Side-chain substitutions in a nanobody directed at UreD

The site on the target, the urease accessory protein UreD from an unclassified Streptomyces, posed a problem of mixed chemistry. Its strands and an adjoining loop placed positively charged arginines beside nonpolar leucines and prolines, so a binder had to accommodate both within one small surface. The binder was a 116-residue nanobody (VHH). All structures and binding outcomes described here were computed from models of the complex, and none was measured.

Target sequence: MTGPPVPAAGPAEPDDPTVVAVERDASGRHLARELSPGAFLAPRPLLPCADRLRIALVGTRAGLLAGDDLRLHVSVGPGARLELVEPSGLVAYDHRGGRSAWRARVDIAAGGRLDWDGKPFVVAHGARVDRTMEVTLAPGARMLWRDTLVLGRSGERGGRVRARTRAVYDGRELLVEDLDLTDPDLRELPGILGPNPVSYTHL

Starting nanobody sequence: EVQLVESGGGLVQAGGSLRLSCAASGSISSINRMGWYRQAPGKQRVVVASIYDDGDASYSNSVKGRFTISRDNAKNTVYLQMNSLKPEDTAVYYCWLFVLRDGYYWGQGTQVTVSS

Backbone model:
Amino acid sequence: MTGPPVPAAGPAEPDDPTVVAVERDASGRHLARELSPGAFLAPRPLLPCADRLRIALVGTRAGLLAGDDLRLHVSVGPGARLELVEPSGLVAYDHRGGRSAWRARVDIAAGGRLDWDGKPFVVAHGARVDRTMEVTLAPGARMLWRDTLVLGRSGERGGRVRARTRAVYDGRELLVEDLDLTDPDLRELPGILGPNPVSYTHL
Amino acid sequence: EVQLVESGGGLVQAGGSLRLSCAASGSISSINRMGWYRQAPGKQRVVVASIYDDGDASYSNSVKGRFTISRDNAKNTVYLQMNSLKPEDTAVYYCWLFVLRDGYYWGQGTQVTVSS
């Protein structure tokens, strides 16, 4: 056909989360109770590993753009070990005044364990992102999460992000953090603004 | 219970070809990913190739271009076509698969020996 394709006006997308739910059965084998793709990420099992289940979060579309609402739900069953791998980082592009969201919920059952060495999340010029992480840990659970935020690509001041993290251990708040990087002057504060520090939850 | 049966191993001269098969039987739900590892004498198991249920395949650098992985979803079978075999390909080849809601299974292994 000789003409360029006409872009279709898309309907409003349902807000389907990406879901990763893993368990360890009575024999000690790991299984994935759920691996459900969402609008932005598809979970894929990686090569076999003797002591944990390794799952990649593979990007499925360009994003984040204005109006995008990325949702991720992670569940780790009792005594199970999950490693989440990001093959590439995410980029939030110019939102032309709009905003987007990145929302994750992590539930780790008794003695469960999550290791998540995240790739950089780049918030480019003109982007505005609300980023939230909600973590619930049962007794004996542990989580290691490296969250790296990069404000801008080379040669630009970067976009705006507000990153909020709440972790609860056995019903008690373990970590509450609200990092508001929507004001460029906050990047001059002591303690070096740049990639976010790795978040830890320990027994 | 899922059972894996490998076949197609054997002795072959360098430069030759073999085709490995691995059929999964038993009460099987969705097989998301299938693949092959190999273990040479005295060495750790190493990755050879794998394939997802949509046909997306991956290969280790040592076999890329020489080996081809494929699967027949109707037969729950994975194949490894091994061409241009070298003595360093000598190993026990283990089939594996990932069954959603059940996890990983391993085969018993089939010997491949490549003579110079």

Residues were numbered sequentially along each chain, without an antibody numbering scheme. Each variant was made from, and compared with, the best design up to that point, termed the working design.

Variant 1. D56E, in CDR2, left predicted affinity about unchanged. The binder's Asp56 formed a salt bridge with target Arg44, and Glu56, one methylene longer, did the same. Either acid apparently reached the arginine. The starting sequence remained the working design.

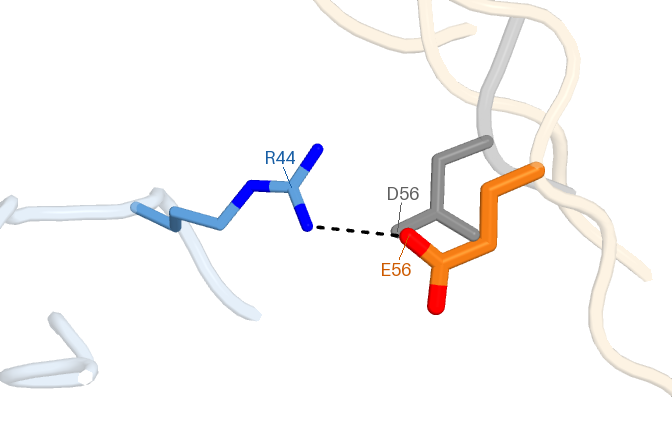
D56E beside target Arg44, with the old side chain in gray, the new one in orange and target residues in blue. In every panel, a dashed line is a polar contact in that particular model; the text counts only contacts that most of the models share.

Variant 2. Y52V in CDR2 and R101F in CDR3, applied together, yielded a looser predicted binder. The binder's Tyr52 had packed against target Arg44 and hydrogen-bonded to the backbone of Pro45, while its Arg101 had made a backbone-to-backbone hydrogen bond with target Ala32. The variant could not be placed reliably on the target, and the loss could not be assigned to either substitution. Neither was kept.

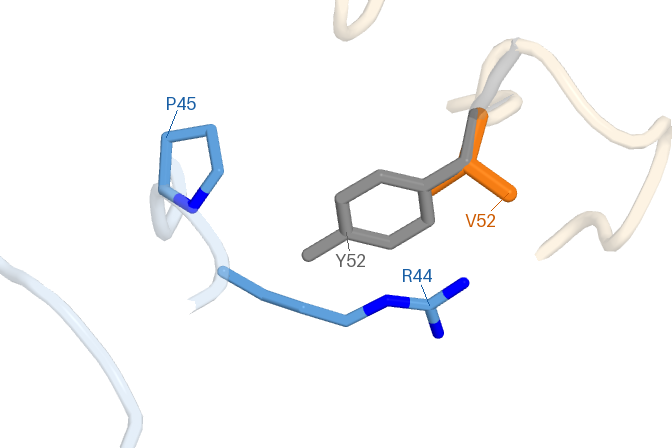
Y52V near target Arg44 and Pro45, with the variant superimposed on the earlier design's pose.

Variant 3. The variant combining N32L in CDR1 with D56E in CDR2 was predicted to bind more tightly than the working design. Leu32 lay against target Pro45, as Asn32 had, and Glu56 retained the salt bridge to target Arg44. Because D56E alone had been neutral, the gain probably came from leucine, whose hydrocarbon side chain suits a proline ring better than a polar amide does. Both substitutions were carried forward.

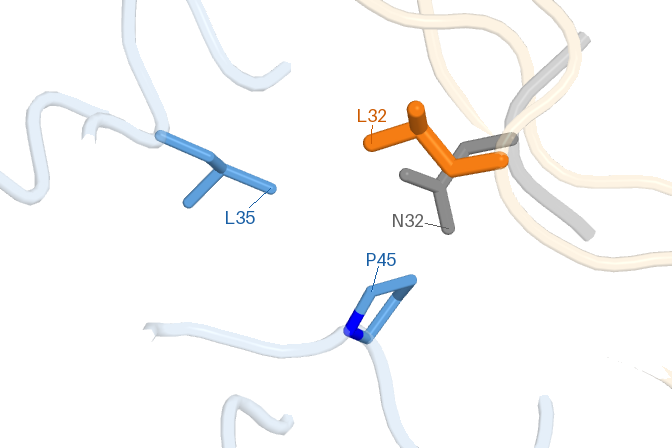
N32L with target Leu35 and Pro45.

Variant 4. F98I, in CDR3, sharply lowered predicted affinity. The binder's Phe98 had contacted target Ala32, Leu35, Pro45 and Leu53, whereas isoleucine gave no dependable model of the complex. Hydrophobicity alone seemed insufficient, since a smaller, branched side chain probably could not span this nonpolar patch as the ring did. Phe98 was retained.

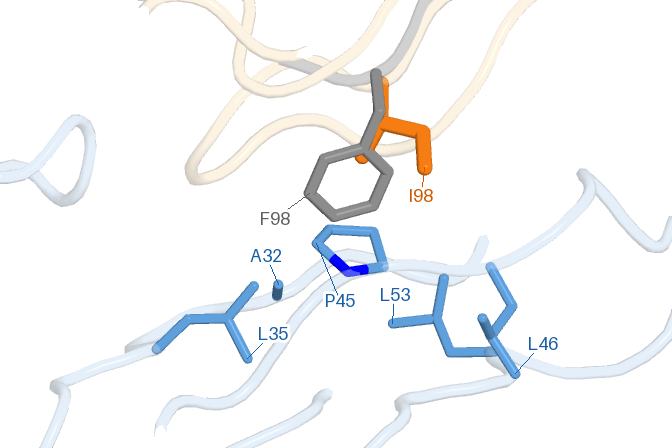
F98I among target Ala32, Leu35, Pro45, Leu46 and Leu53.

Variant 5. Y52F, applied to CDR2, yielded a binder predicted to be roughly equivalent to the working design. Phe52 still packed against target Arg44, but lost tyrosine's packing on Pro45 and its hydrogen bond to that residue's backbone. This suggested that the ring against the arginine mattered more than the hydroxyl. The substitution was not adopted.

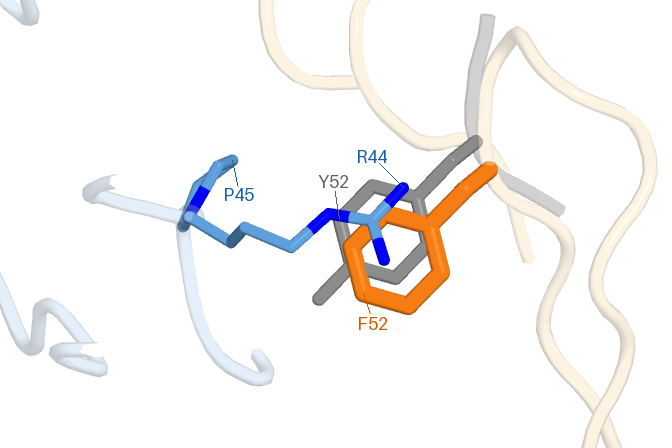
Y52F beside target Arg44 and Pro45.

Variant 6. Taken alone, G103I in CDR3 was predicted to bind far less tightly. The binder's Gly103 had only grazed target Arg29, His30 and Leu31, yet with isoleucine the model found no convincing binding arrangement. Glycine may have allowed a close approach, or a backbone conformation, unavailable to a residue with a side chain. It was retained.

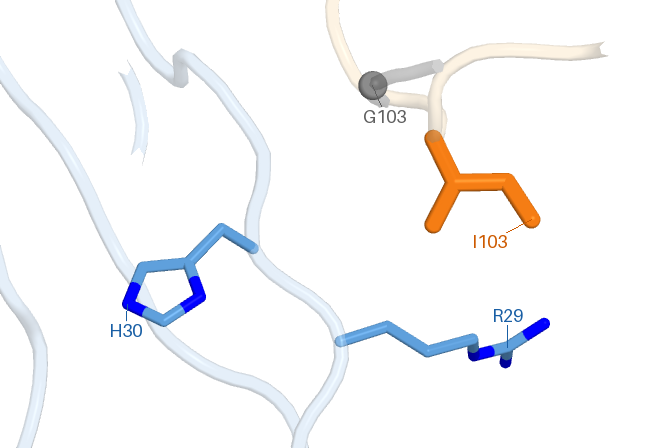
G103I near target Arg29 and His30.

Variant 7. W96Q, in CDR3, lowered predicted affinity. The binder's Trp96 had rested on Leu47 and Pro48 of the target loop, and the glutamine variant's position on the target was uncertain. A flexible, polar amide was presumably a poor replacement for a broad indole surface against these nonpolar residues. Trp96 stayed.

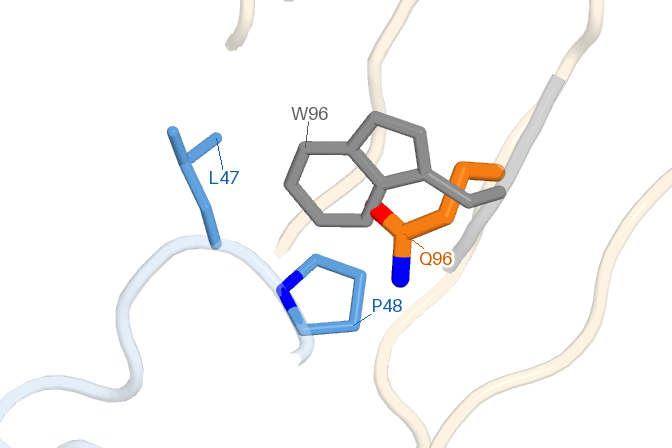
W96Q with target Leu47 and Pro48.

Variant 8. D102Y, applied to CDR3, yielded a tighter predicted binder. Asp102 had formed a salt bridge with target Arg29 and a backbone hydrogen bond with Ala32. Tyr102 had neither, and instead hydrogen-bonded to Arg29 through its own backbone. These contacts did not readily explain the gain, although they indicated that the salt bridge was dispensable. This variant became the working design.

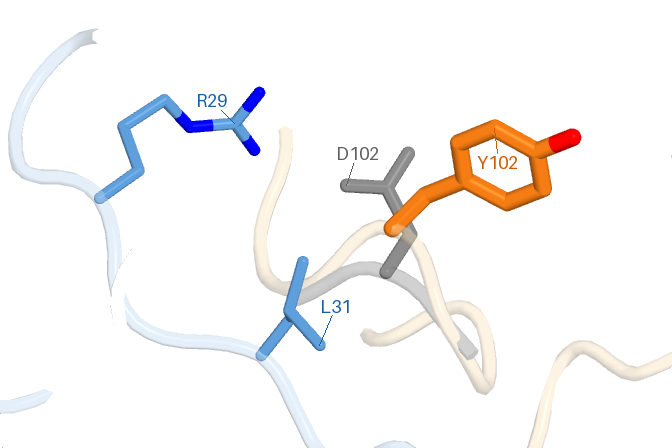
D102Y beside target Arg29 and Leu31.

Variant 9. On its own, D54L in CDR2 was expected to bind much less tightly than the working design. The binder's Asp54 had formed a salt bridge with target Arg44, which Leu54 scarcely reached. Although similar in shape, leucine cannot pair with a positive charge, and the neighbouring Glu56 apparently could not compensate. The substitution was discarded.

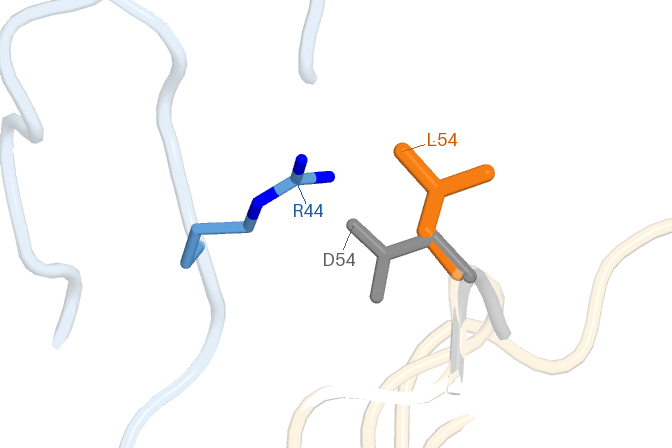
D54L beside target Arg44.

Variant 10. L32I, in CDR1, made essentially no difference to predicted affinity. Isoleucine packed against target Pro45 just as leucine had. Together with the earlier replacement of asparagine, this suggested that the position favored a nonpolar side chain but was tolerant of where it branched. Leu32 remained in the working design.

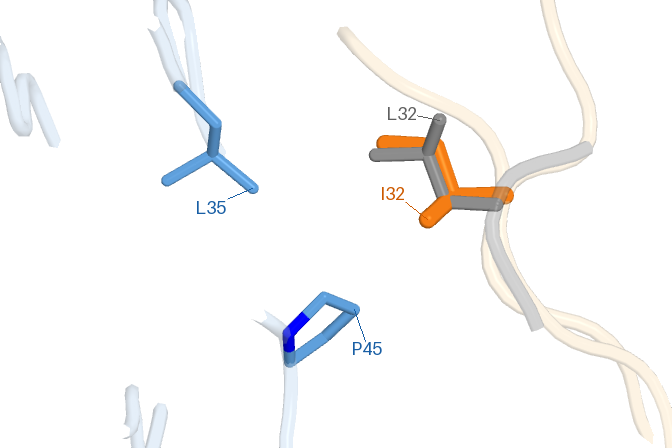
L32I with target Leu35 and Pro45.

Variant 11. Y52I, applied to CDR2, yielded a looser binder in the prediction. Ile52 made only marginal contact with target Arg44 and lost tyrosine's interactions with Pro45. The binder's Asp54 and Glu56 also lost their salt bridges to Arg44, although its Tyr104 gained packing on target Leu47. Since phenylalanine had been tolerated, an aromatic ring probably helped hold the arginine where the acids could reach it. Tyr52 was kept.

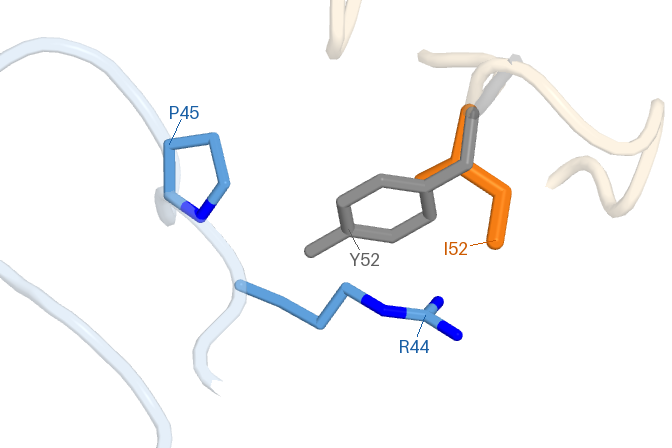
Y52I near target Arg44 and Pro45.

Variant 12. Taken alone, R101V in CDR3 was predicted to bind less tightly. Val101 preserved the backbone hydrogen bond that Arg101 had made with target Ala32, and the binder's Tyr104 gained packing on target Leu47. The contacts therefore did not account for the loss. The working design was unchanged.

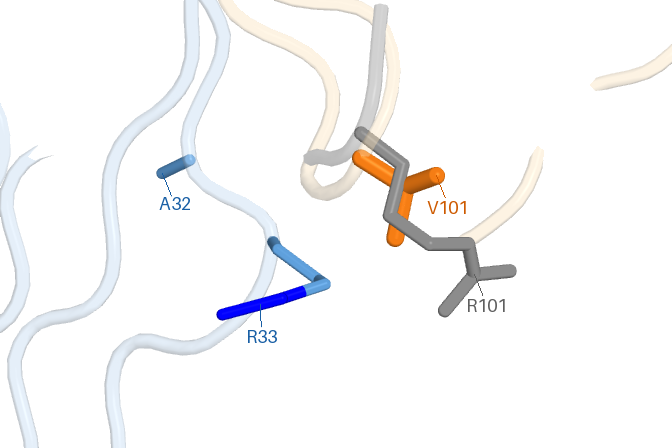
R101V beside target Ala32 and Arg33.

Variant 13. Y52K, in CDR2, greatly reduced predicted affinity. Tyrosine had engaged target Arg44 and Pro45, whereas the lysine variant produced no trustworthy bound structure. Lysine removed the ring and would have put a positive charge beside the arginine, which may explain why it fared worse than isoleucine. It was not carried forward.

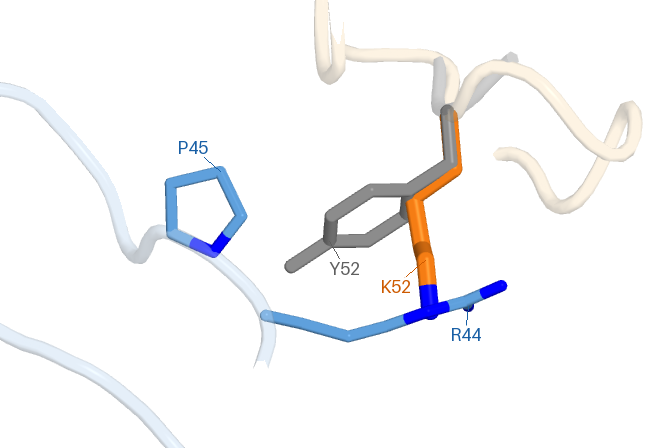
Y52K near target Arg44 and Pro45, with the variant overlaid on the earlier design's pose.

Variant 14. Y105G, applied to CDR3, yielded a binder with tighter predicted binding. Tyr105 had only brushed target Arg29, and Gly105 made no persistent target contact. Elsewhere, the binder's Tyr102 gained packing and a hydrogen bond with Arg29, and its Leu100 gained packing on target Glu34. Removing an underused ring may have given CDR3 the room or flexibility to settle more closely. This variant became the working design.

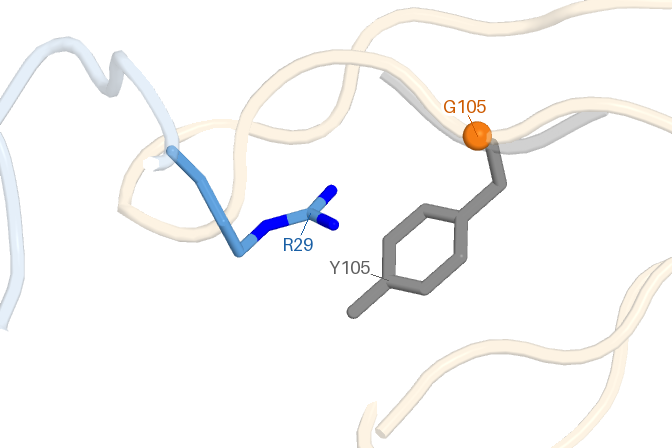
Y105G near target Arg29.

Variant 15. The variant carrying both R101V and Y102S in CDR3 was expected to bind far less tightly. Val101 kept the backbone hydrogen bond to target Ala32 but lacked Arg101's packing on target Arg33. Ser102 only skirted target Arg29 and Leu31, losing tyrosine's packing and hydrogen bond with Arg29, and the binder's Tyr52 lost its packing on target Pro45. R101V had already been unfavorable in an earlier working design, so the small serine may have added to the loss, but its share was not isolated. Both were discarded.

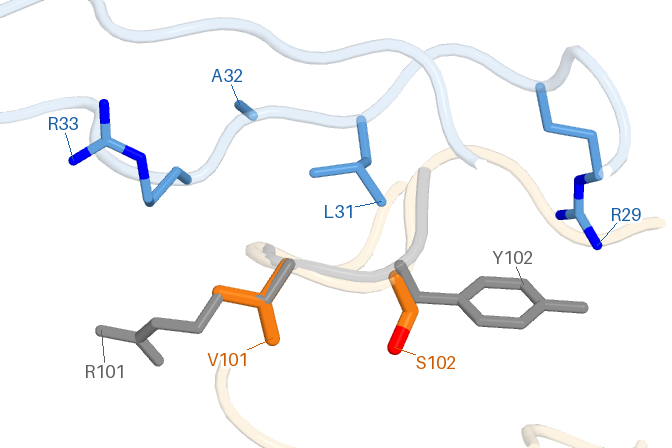
R101V and Y102S with target Arg29, Leu31, Ala32 and Arg33.

Variant 16. G103N, in CDR3, strongly lowered predicted affinity. The binder's Gly103 had been in light contact with target His30 and Leu31, and the asparagine variant could not be positioned with confidence. As polar and nonpolar replacements had fared similarly, the constraint was probably one of space or backbone geometry. Gly103 was retained.

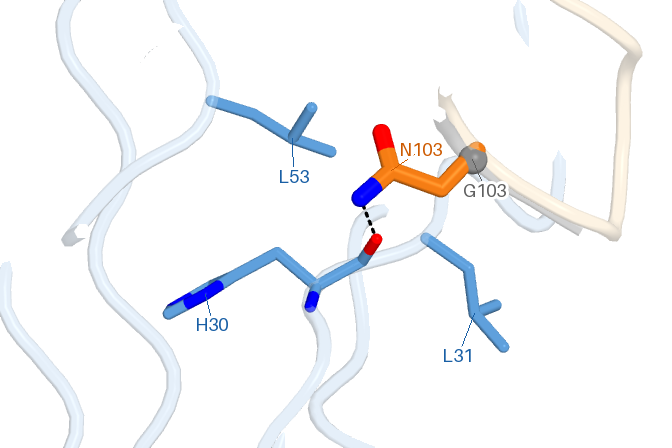
G103N near target His30, Leu31 and Leu53.

The best design overall was variant 14, carrying N32L, D56E, D102Y and Y105G. It was predicted to bind far better than the starting nanobody, and its interface was modelled with confidence.

Final nanobody sequence: EVQLVESGGGLVQAGGSLRLSCAASGSISSILRMGWYRQAPGKQRVVVASIYDDGEASYSNSVKGRFTISRDNAKNTVYLQMNSLKPEDTAVYYCWLFVLRYGYGWGQGTQVTVSS

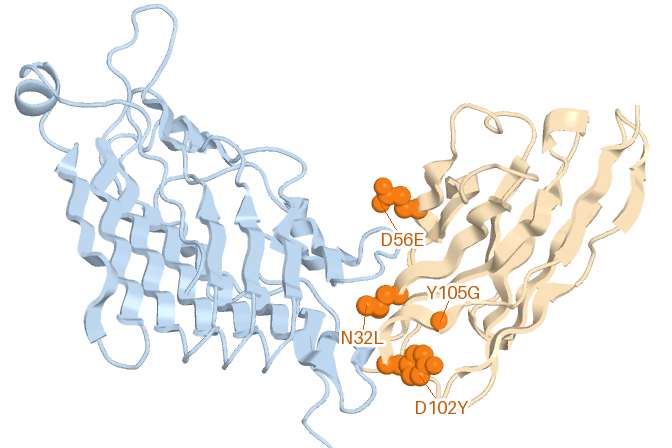
The final complex, with the target in pale blue, the binder in pale orange and side chains differing from the start as orange spheres.

Overall, the predictions favored a binder that covered the target's nonpolar residues with large rings, namely Phe98 against Ala32, Leu35, Pro45 and Leu53, and Trp96 against Leu47 and Pro48. Leucine or isoleucine at binder position 32 suited target Pro45. The binder's Arg33, Tyr37, Val47, Leu100, Tyr104 and Trp106 also contributed contacts but were not varied.

The target's arginines called for different partners. Arg44 was best met by tyrosine or phenylalanine at binder position 52, aspartate at 54 and either acid at 56, whereas Arg29 was better served by tyrosine at 102 than by aspartate. In CDR3, the predictions also preferred Arg101, Gly103 and glycine over tyrosine at 105. They argued against replacing the rings at 52, 96 or 98 with nonaromatic side chains, removing the charge at 54, placing a positive charge at 52 or adding a side chain at 103.